Engineer: The target is an anti-sigma factor antagonist from Nitrospirota: MVDVVVRSVKGATVVDLHGRLDYRARWQLKAVINQCCLTEPEHLIVNLEDVTFIDSAGLGFLVLAYLRFTGLKRRMTWIQPKGAMATVFDDLRLRELVPIFTTEQEALAIV

The starting minibinder is: MSEMEKQEEKAYKKALLAIFLLINYSENGEAPPDPKKPATPEQKEKAKKIIRKYIKDIEKELEEEEDPLDRSWLEDEKRFYEFGLKLLQ

In silico complex, binder last:
Amino acid sequence: MVDVVVRSVKGATVVDLHGRLDYRARWQLKAVINQCCLTEPEHLIVNLEDVTFIDSAGLGFLVLAYLRFTGLKRRMTWIQPKGAMATVFDDLRLRELVPIFTTEQEALAIV
Amino acid sequence: MSEMEKQEEKAYKKALLAIFLLINYSENGEAPPDPKKPATPEQKEKAKKIIRKYIKDIEKELEEEEDPLDRSWLEDEKRFYEFGLKLLQ
Repeated sequence: MVDVVVRSVKGATVVDLHGRLDYRARWQLKAVINQCCLTEPEHLIVNLEDVTFIDSAGLGFLVLAYLRFTGLKRRMTWIQPKGAMATVFDDLRLRELVPIFTTEQEALAIV
Repeated sequence: MSEMEKQEEKAYKKALLAIFLLINYSENGEAPPDPKKPATPEQKEKAKKIIRKYIKDIEKELEEEEDPLDRSWLEDEKRFYEFGLKLLQ
């Protein structure tokens, strides 16, 4: 189960995700990404700071969402999770695929 | 296709390969593969087995899904994993 909050910050849309990003979260993420595509933000920030668990299905879906959004020629970036999940993200070398930042302020600064 | 687009495609495929190999880490508790080493045939085969399972699950979901937008996501997920099988050949 994942909880989603969407907010606007300095011309970007931020999607805050809380809890578990696993196979069951796919449908909630799909709905949010589709809604974000309809509003056409120039920059979508996926905030993973409060994600406590992610598996390969959840991660694969986030990558698919990234590909769909950038295929629309719009920018998507992620804010990495905290704690033990941050170490997993570093070990996976995800920064080679998606622009990932440590803080929201850093993500907002990439104009 | 420009040279820049070709370089971006190569980097993109390499990152996607790493994600597909991480299925072994996520599903089986194995250590992540060393990204500086070529994947072994065993690593590739284990990852392909999991990916085939995901594709079968998605195909079952497609049999029951009637909403066009939801079907579009399932079709994209299926294509994503089918591309993973190609990268792991």

Analyst: All structures and binding changes here are computed predictions, not laboratory observations.

Engineer: How would you characterise the impact of the binder replacements D70→A and E77→K on the bound state?

Analyst: It is predicted to be destabilised. In the parent's third helix, D70 rests against target W27, and E77 forms a salt bridge with target R26. Lysine may repel that arginine, but the variant has no reliable pose, and the two replacements cannot be judged separately.

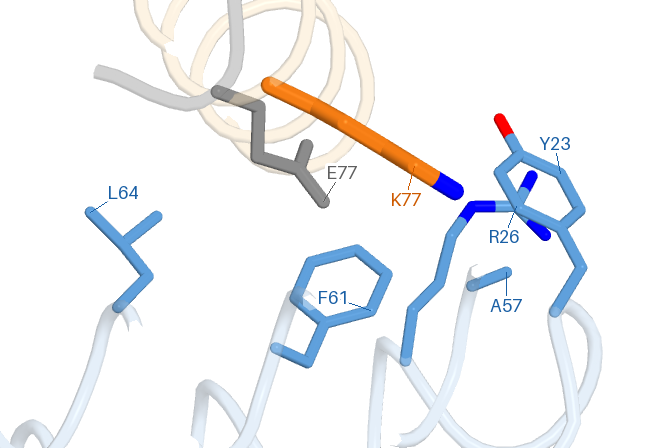
Binder E77→K, with the old side chain gray, the new one orange, and target residues including R26 and L64 blue. Only one of the repeated predictions is pictured each time, with dashes for its possible hydrogen bonds; the discussion ignores those that don't recur across predictions.

Engineer: What are A15→G and D57→Q likely to do to binding?

Analyst: Enhance it, the predictions say, so both enter the parent. In the first helix, glycine gives up alanine's packing against target L97 and only grazes target L92. In the second, position 57 brushes target Y23 before and after. These contacts don't explain the improvement.

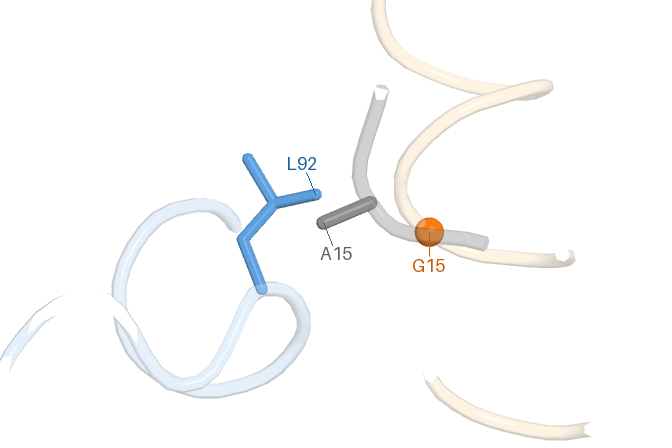
Binder A15→G near target L92, with the old binder overlaid on the new pose.

Engineer: Should L21→D be considered a gain-of-binding variant?

Analyst: Yes, the predicted gain is large, and it becomes the parent. This first-helix leucine has no stable target contact, and aspartate only skims target L92. However, the binder shifts: its Y12, I19 and L22 gain packing against target L67, G60 and L59 respectively, while its F80 leaves target G60. The benefit may come from that reseating.

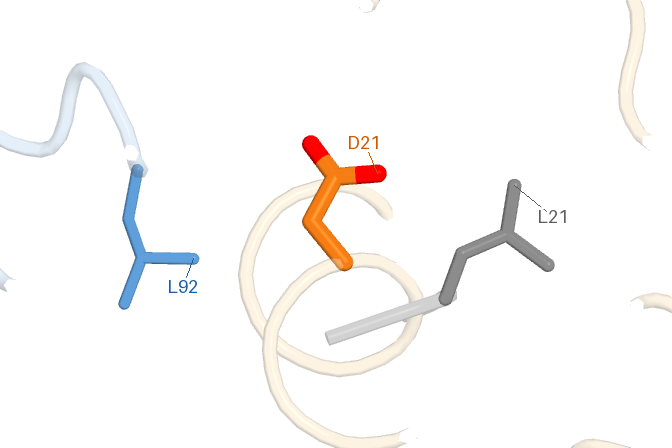
Binder L21→D near target L92, with the old binder overlaid on the new pose.

Engineer: How does the variant with Y25→E and F80→L compare with the parent in affinity?

Analyst: Its predicted affinity falls far short. Binder Y25 lies against target V88 and hydrogen-bonds to target D91, whereas glutamate puts a negative charge beside that acid. In the third helix, F80 covers target V63 and L64, while the smaller leucine hardly reaches the surface. Repulsion and lost hydrophobic packing could both contribute.

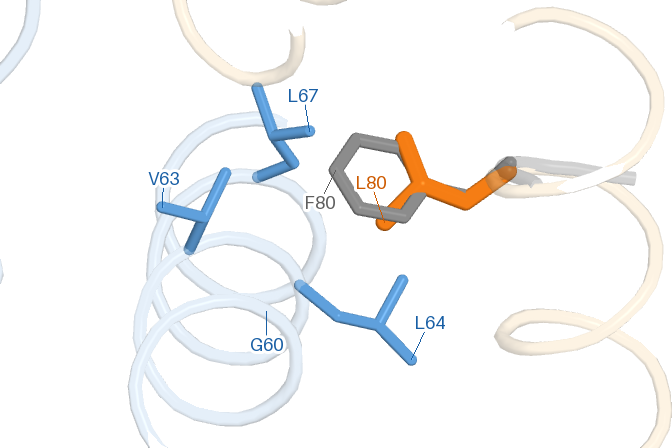
Binder F80→L beside target G60, V63, L64 and L67.

Engineer: Quick check on D21→Y with E61→Y: gain, loss, or wash?

Analyst: A predicted loss. Binder Y21 gains a hydrogen bond to target D91 and packing against D91 and L92. But second-helix E61 has a salt bridge to target R26 and hydrogen bonds to target Y23 and W27, and tyrosine keeps only packing against W27. Losing that polar network plausibly outweighs the additions.

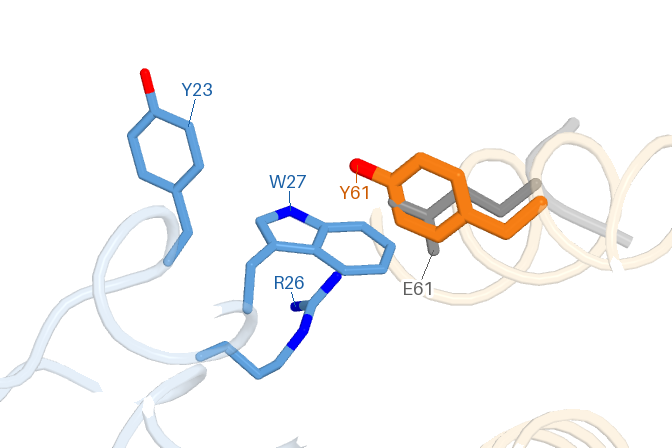
Binder E61→Y beside target Y23, R26 and W27.

Engineer: How does P35→V affect the bound state?

Analyst: Its modelled stability is essentially unaltered, so the parent stays. This loop proline grazes target R93, and valine sits more fully against it. Extra contact with a flexible, charged side chain may be worth little.

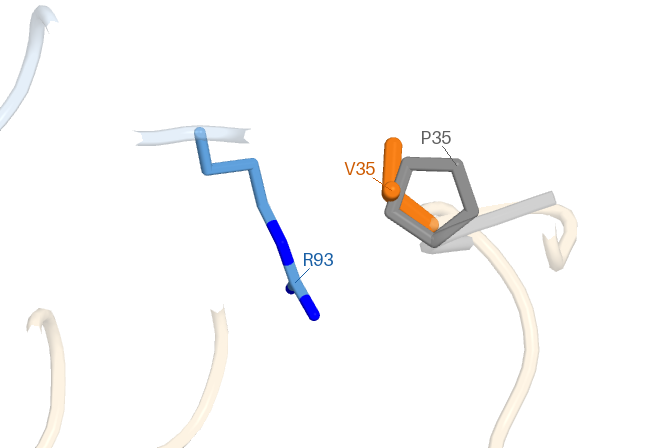
Binder P35→V beside target R93.

Engineer: What's Y81→P likely to do to binding?

Analyst: It is expected to diminish it sharply. Binder Y81 lightly touches target S56, A57, G60 and F61, while proline makes no lasting contact. Binder Y54 also loses its hydrogen bonds to target S56 and the A57 backbone. Proline lacks the amide hydrogen a helix needs, so it may distort the third helix, and the tyrosine ring may matter more than its contacts suggest.

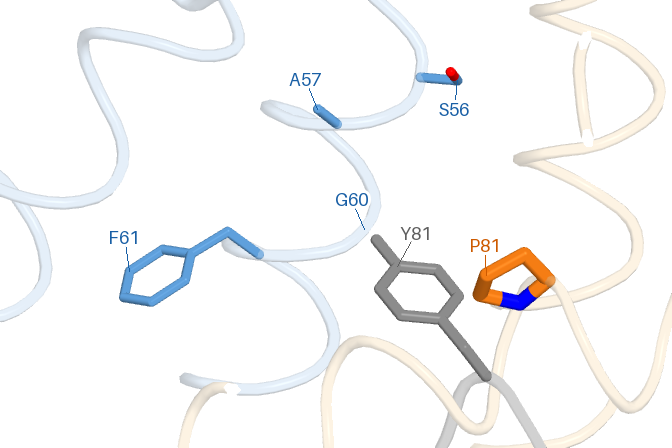
Binder Y81→P beside target S56, A57, G60 and F61.

Engineer: Does A11→F with I23→T count as a gain-of-binding variant?

Analyst: No, predicted binding drops steeply. Both sit in the first helix. Phenylalanine reaches target V63, Y66, L67 and L97, where alanine makes little contact, and threonine trades packing against target S56 for a hydrogen bond. Binder Y54 loses its bond to the target's A57 backbone. With so much contact added, the size of the loss is unexplained.

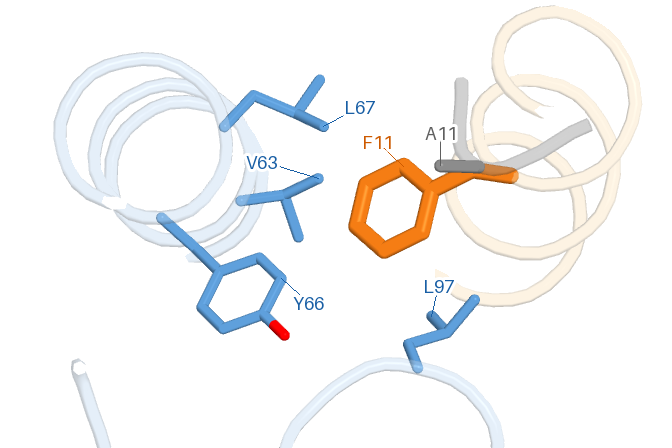
Binder A11→F beside target V63, Y66, L67 and L97.

Engineer: How does the S72→D variant's affinity compare with the parent's?

Analyst: The predictions match closely, and serine stays. Third-helix S72 hydrogen-bonds to target R68, including through the backbone, and aspartate forms a salt bridge instead. Binder D76 also slips off target L64. Exchanging one polar link for another seems an even trade.

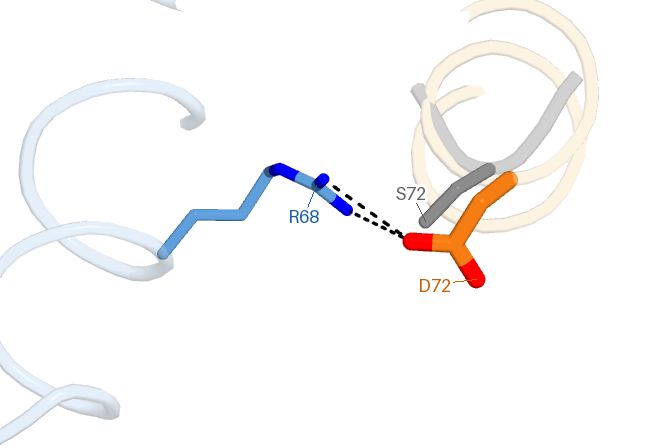
Binder S72→D beside target R68.

Engineer: E65→P with L74→W: gain, loss, or wash?

Analyst: A computed wash, so neither is kept. Proline removes a faint loop contact with target W27. In the third helix, tryptophan retains leucine's contact with W27 and adds target K30, but binder D76 and F80 lose their packing against target L64. These changes may cancel.

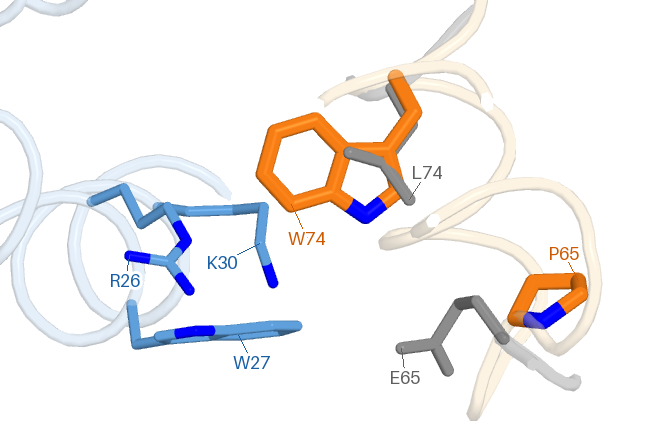
Binder L74→W and E65→P beside target R26, W27 and K30.

Engineer: How would you characterise the bound state with L22→H and W73→F?

Analyst: Strongly destabilised, by prediction. Third-helix W73 spans target K30, I33, F61, L64, A65 and R68, and the smaller phenylalanine loses I33. First-helix L22 meets target D55, L59 and L92; histidine loses L92 but adds target V88 and I54, hydrogen-bonding to the latter's backbone. These largely hydrophobic patches may suit neither a smaller ring nor a more polar side chain.

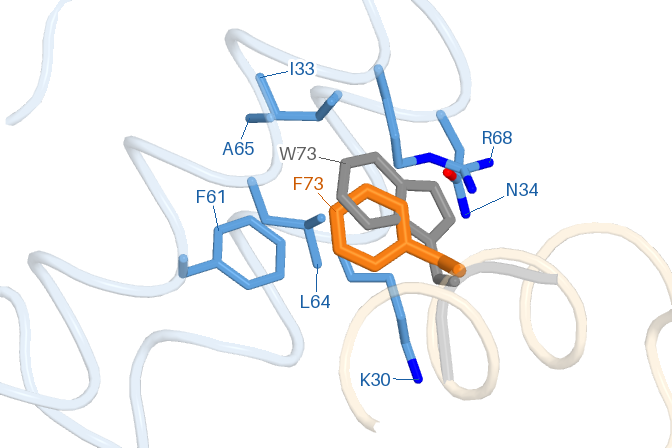
Binder W73→F among target residues including I33, F61, L64 and R68.

Engineer: What is A18→L likely to do to binding?

Analyst: Diminish it, according to the predictions. First-helix A18 nestles against target L94, and leucine extends to target L97 too. Elsewhere, binder Y12 and Y25 gain packing, but binder F80 loses target V63. The extra bulk may nudge the binder out of a better fit.

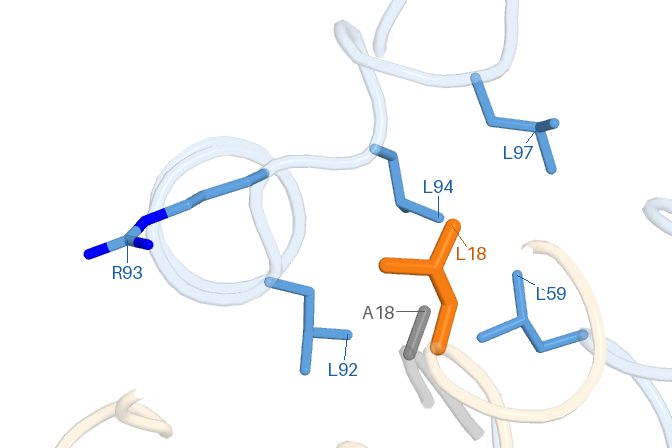
Binder A18→L near target residues including L92, L94 and L97.

Engineer: Is E65→Q a gain-of-binding variant?

Analyst: No, the predicted effect is neutral, and the parent stands. Either side chain only brushes target W27 from the binder's loop, so the charge seems unimportant there. Binder W73 picks up target N34 without evident benefit.

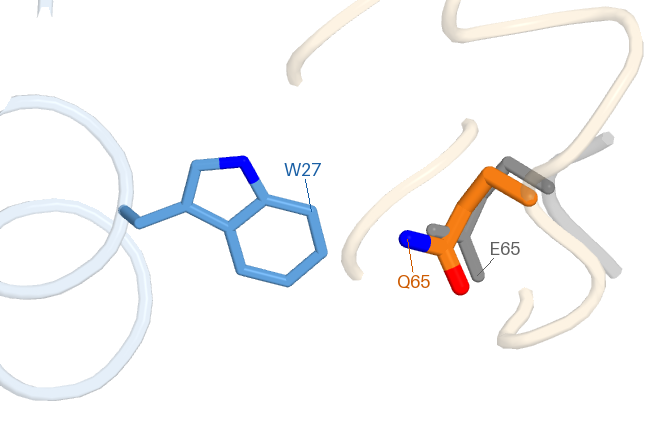
Binder E65→Q beside target W27.

Engineer: How does W73→M with Y81→H compare with the parent in affinity?

Analyst: It is predicted to fall far below it. Methionine keeps target K30, I33, F61 and R68 but loses L64 and A65, and histidine retains none of the light contacts of binder Y81. A flexible chain probably cannot replace tryptophan's broad face, though either replacement could drive the loss.

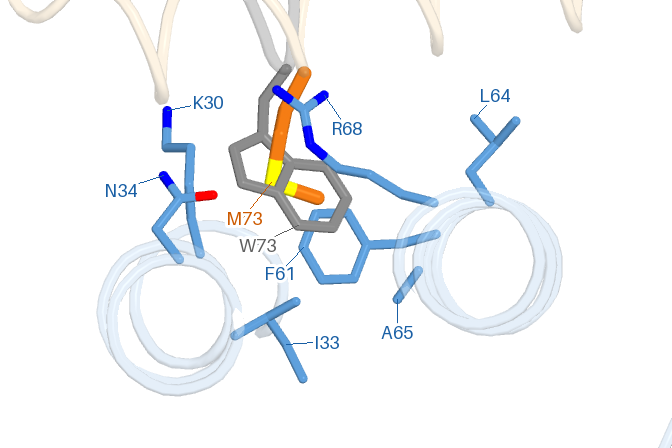
Binder W73→M among target residues including I33, F61, L64 and A65.

Engineer: Quick check on K14→R with P32→F: gain, loss, or wash?

Analyst: A predicted gain, and both join the parent. First-helix K14 hydrogen-bonds to the target's E96 backbone and touches L97. Arginine lies along target R93, E96 and L97 and forms a salt bridge with E96, despite the like charge of R93. In the loop, phenylalanine extends proline's contact with target D91 to hydrophobic L92. Either replacement, or both, may be responsible.

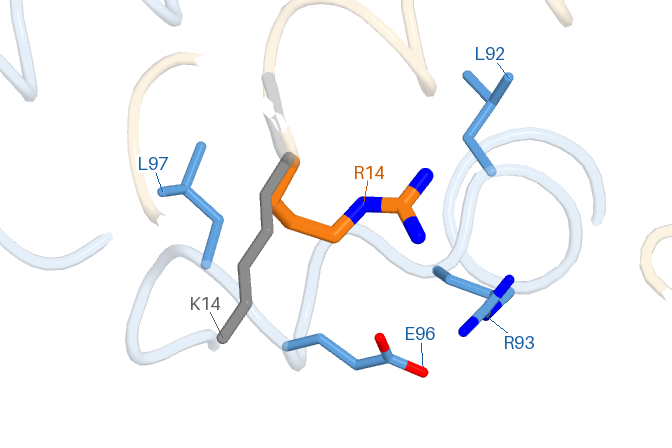
Binder K14→R beside target L92, R93, E96 and L97.

Engineer: What is the impact of A11→V and D76→N on the bound state?

Analyst: It is computed to be destabilised. Valine settles against target Y66 and L67, where alanine scarcely reaches. Neutral asparagine loses the salt bridge and packing that third-helix D76 has with target R68. That is a plausible cost, although both variants enlarging binder A11 fare worse, so valine may contribute.

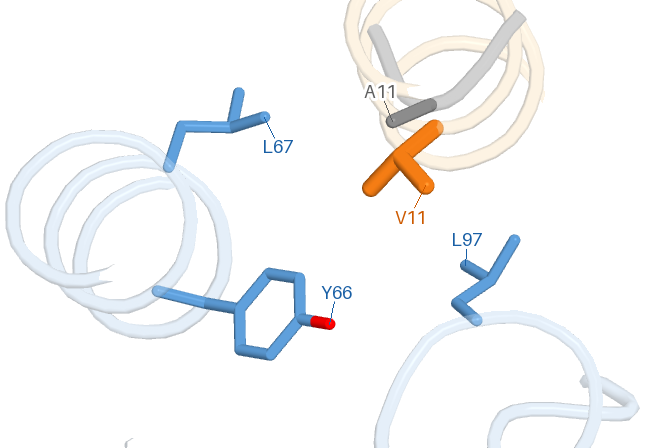
Binder A11→V beside target Y66, L67 and L97.

Engineer: What are D70→N and Y81→E likely to do to binding?

Analyst: They are expected to weaken it greatly. Binder position 70 exchanges a hydrogen bond to target N34 for packing against target W27. Glutamate loses tyrosine's light contacts, and binder Y54, D76 and F80 lose links to target A57, R68 and L67 respectively. Binder Y81 may support the surrounding interface, though this pair doesn't isolate it.

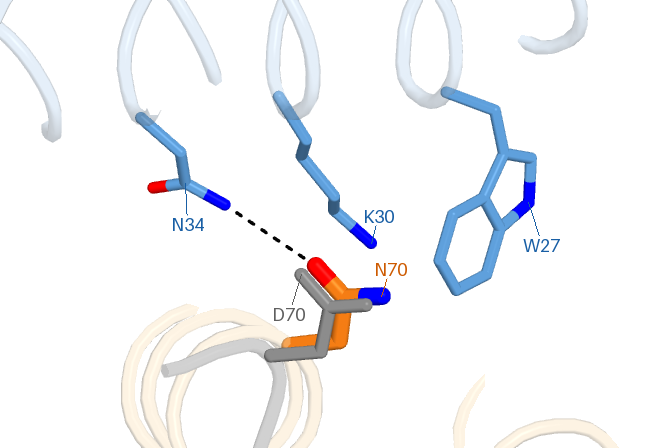
Binder D70→N beside target W27, K30 and N34.

Engineer: Should D70→Y with F80→S be considered a gain-of-binding variant?

Analyst: No, it loses heavily in predicted binding. Tyrosine lies against target W27, K30 and A31 but forfeits the hydrogen bond to N34. Binder F80 covers target V63, L64 and L67, whereas small, polar serine keeps only L64. Binder Y54 also loses its hydrogen bonds to target S56 and A57. The new packing apparently cannot compensate.

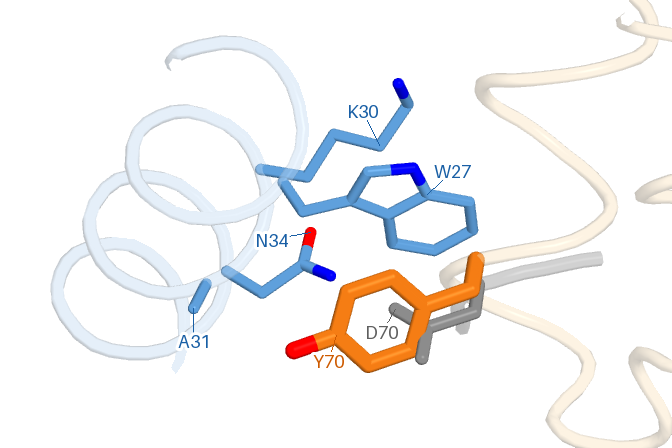
Binder D70→Y beside target W27, K30, A31 and N34.

Engineer: Which design is best overall?

Analyst: The one carrying K14→R, A15→G, L21→D, P32→F and D57→Q. It is predicted to bind far better than the start, with a confidently modelled interface: MSEMEKQEEKAYKRGLLAIFDLINYSENGEAFPDPKKPATPEQKEKAKKIIRKYIKQIEKELEEEEDPLDRSWLEDEKRFYEFGLKLLQ

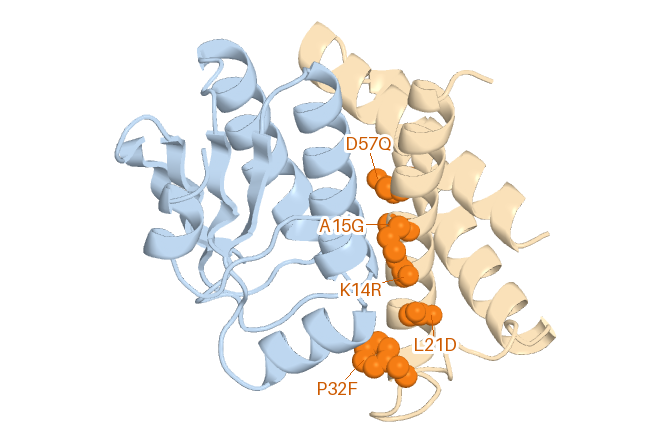
The final complex, with the target pale blue, the binder pale orange, and side chains that differ from the start as orange spheres.

Engineer: What does this target want from a binder?

Analyst: The predictions favor large aromatics against the target helix bearing F61, V63, L64 and L67, supplied by binder W73 and F80, with Y81 retained alongside. The binder's Y12, I19, L22 and I23 add hydrophobic packing from the first helix, and its F32 covers target L92.

Around that core, they favor complementary charges: binder E61 and E77 for target R26, binder D76 for target R68, and binder R14 for target E96. Binder Y54 hydrogen-bonds to target S56 and A57, and binder D70 to target N34. Aspartate at binder position 21 is the only isolated gain, apparently acting through the pose.

Variants fare worse when they shrink those aromatics, remove those salt bridges, place an acid at binder position 25 near target D91, put proline at binder position 81, or enlarge binder A11 or A18. Much of that evidence comes from paired replacements, so individual roles remain inferences. Added contact alone does not reliably improve predicted binding.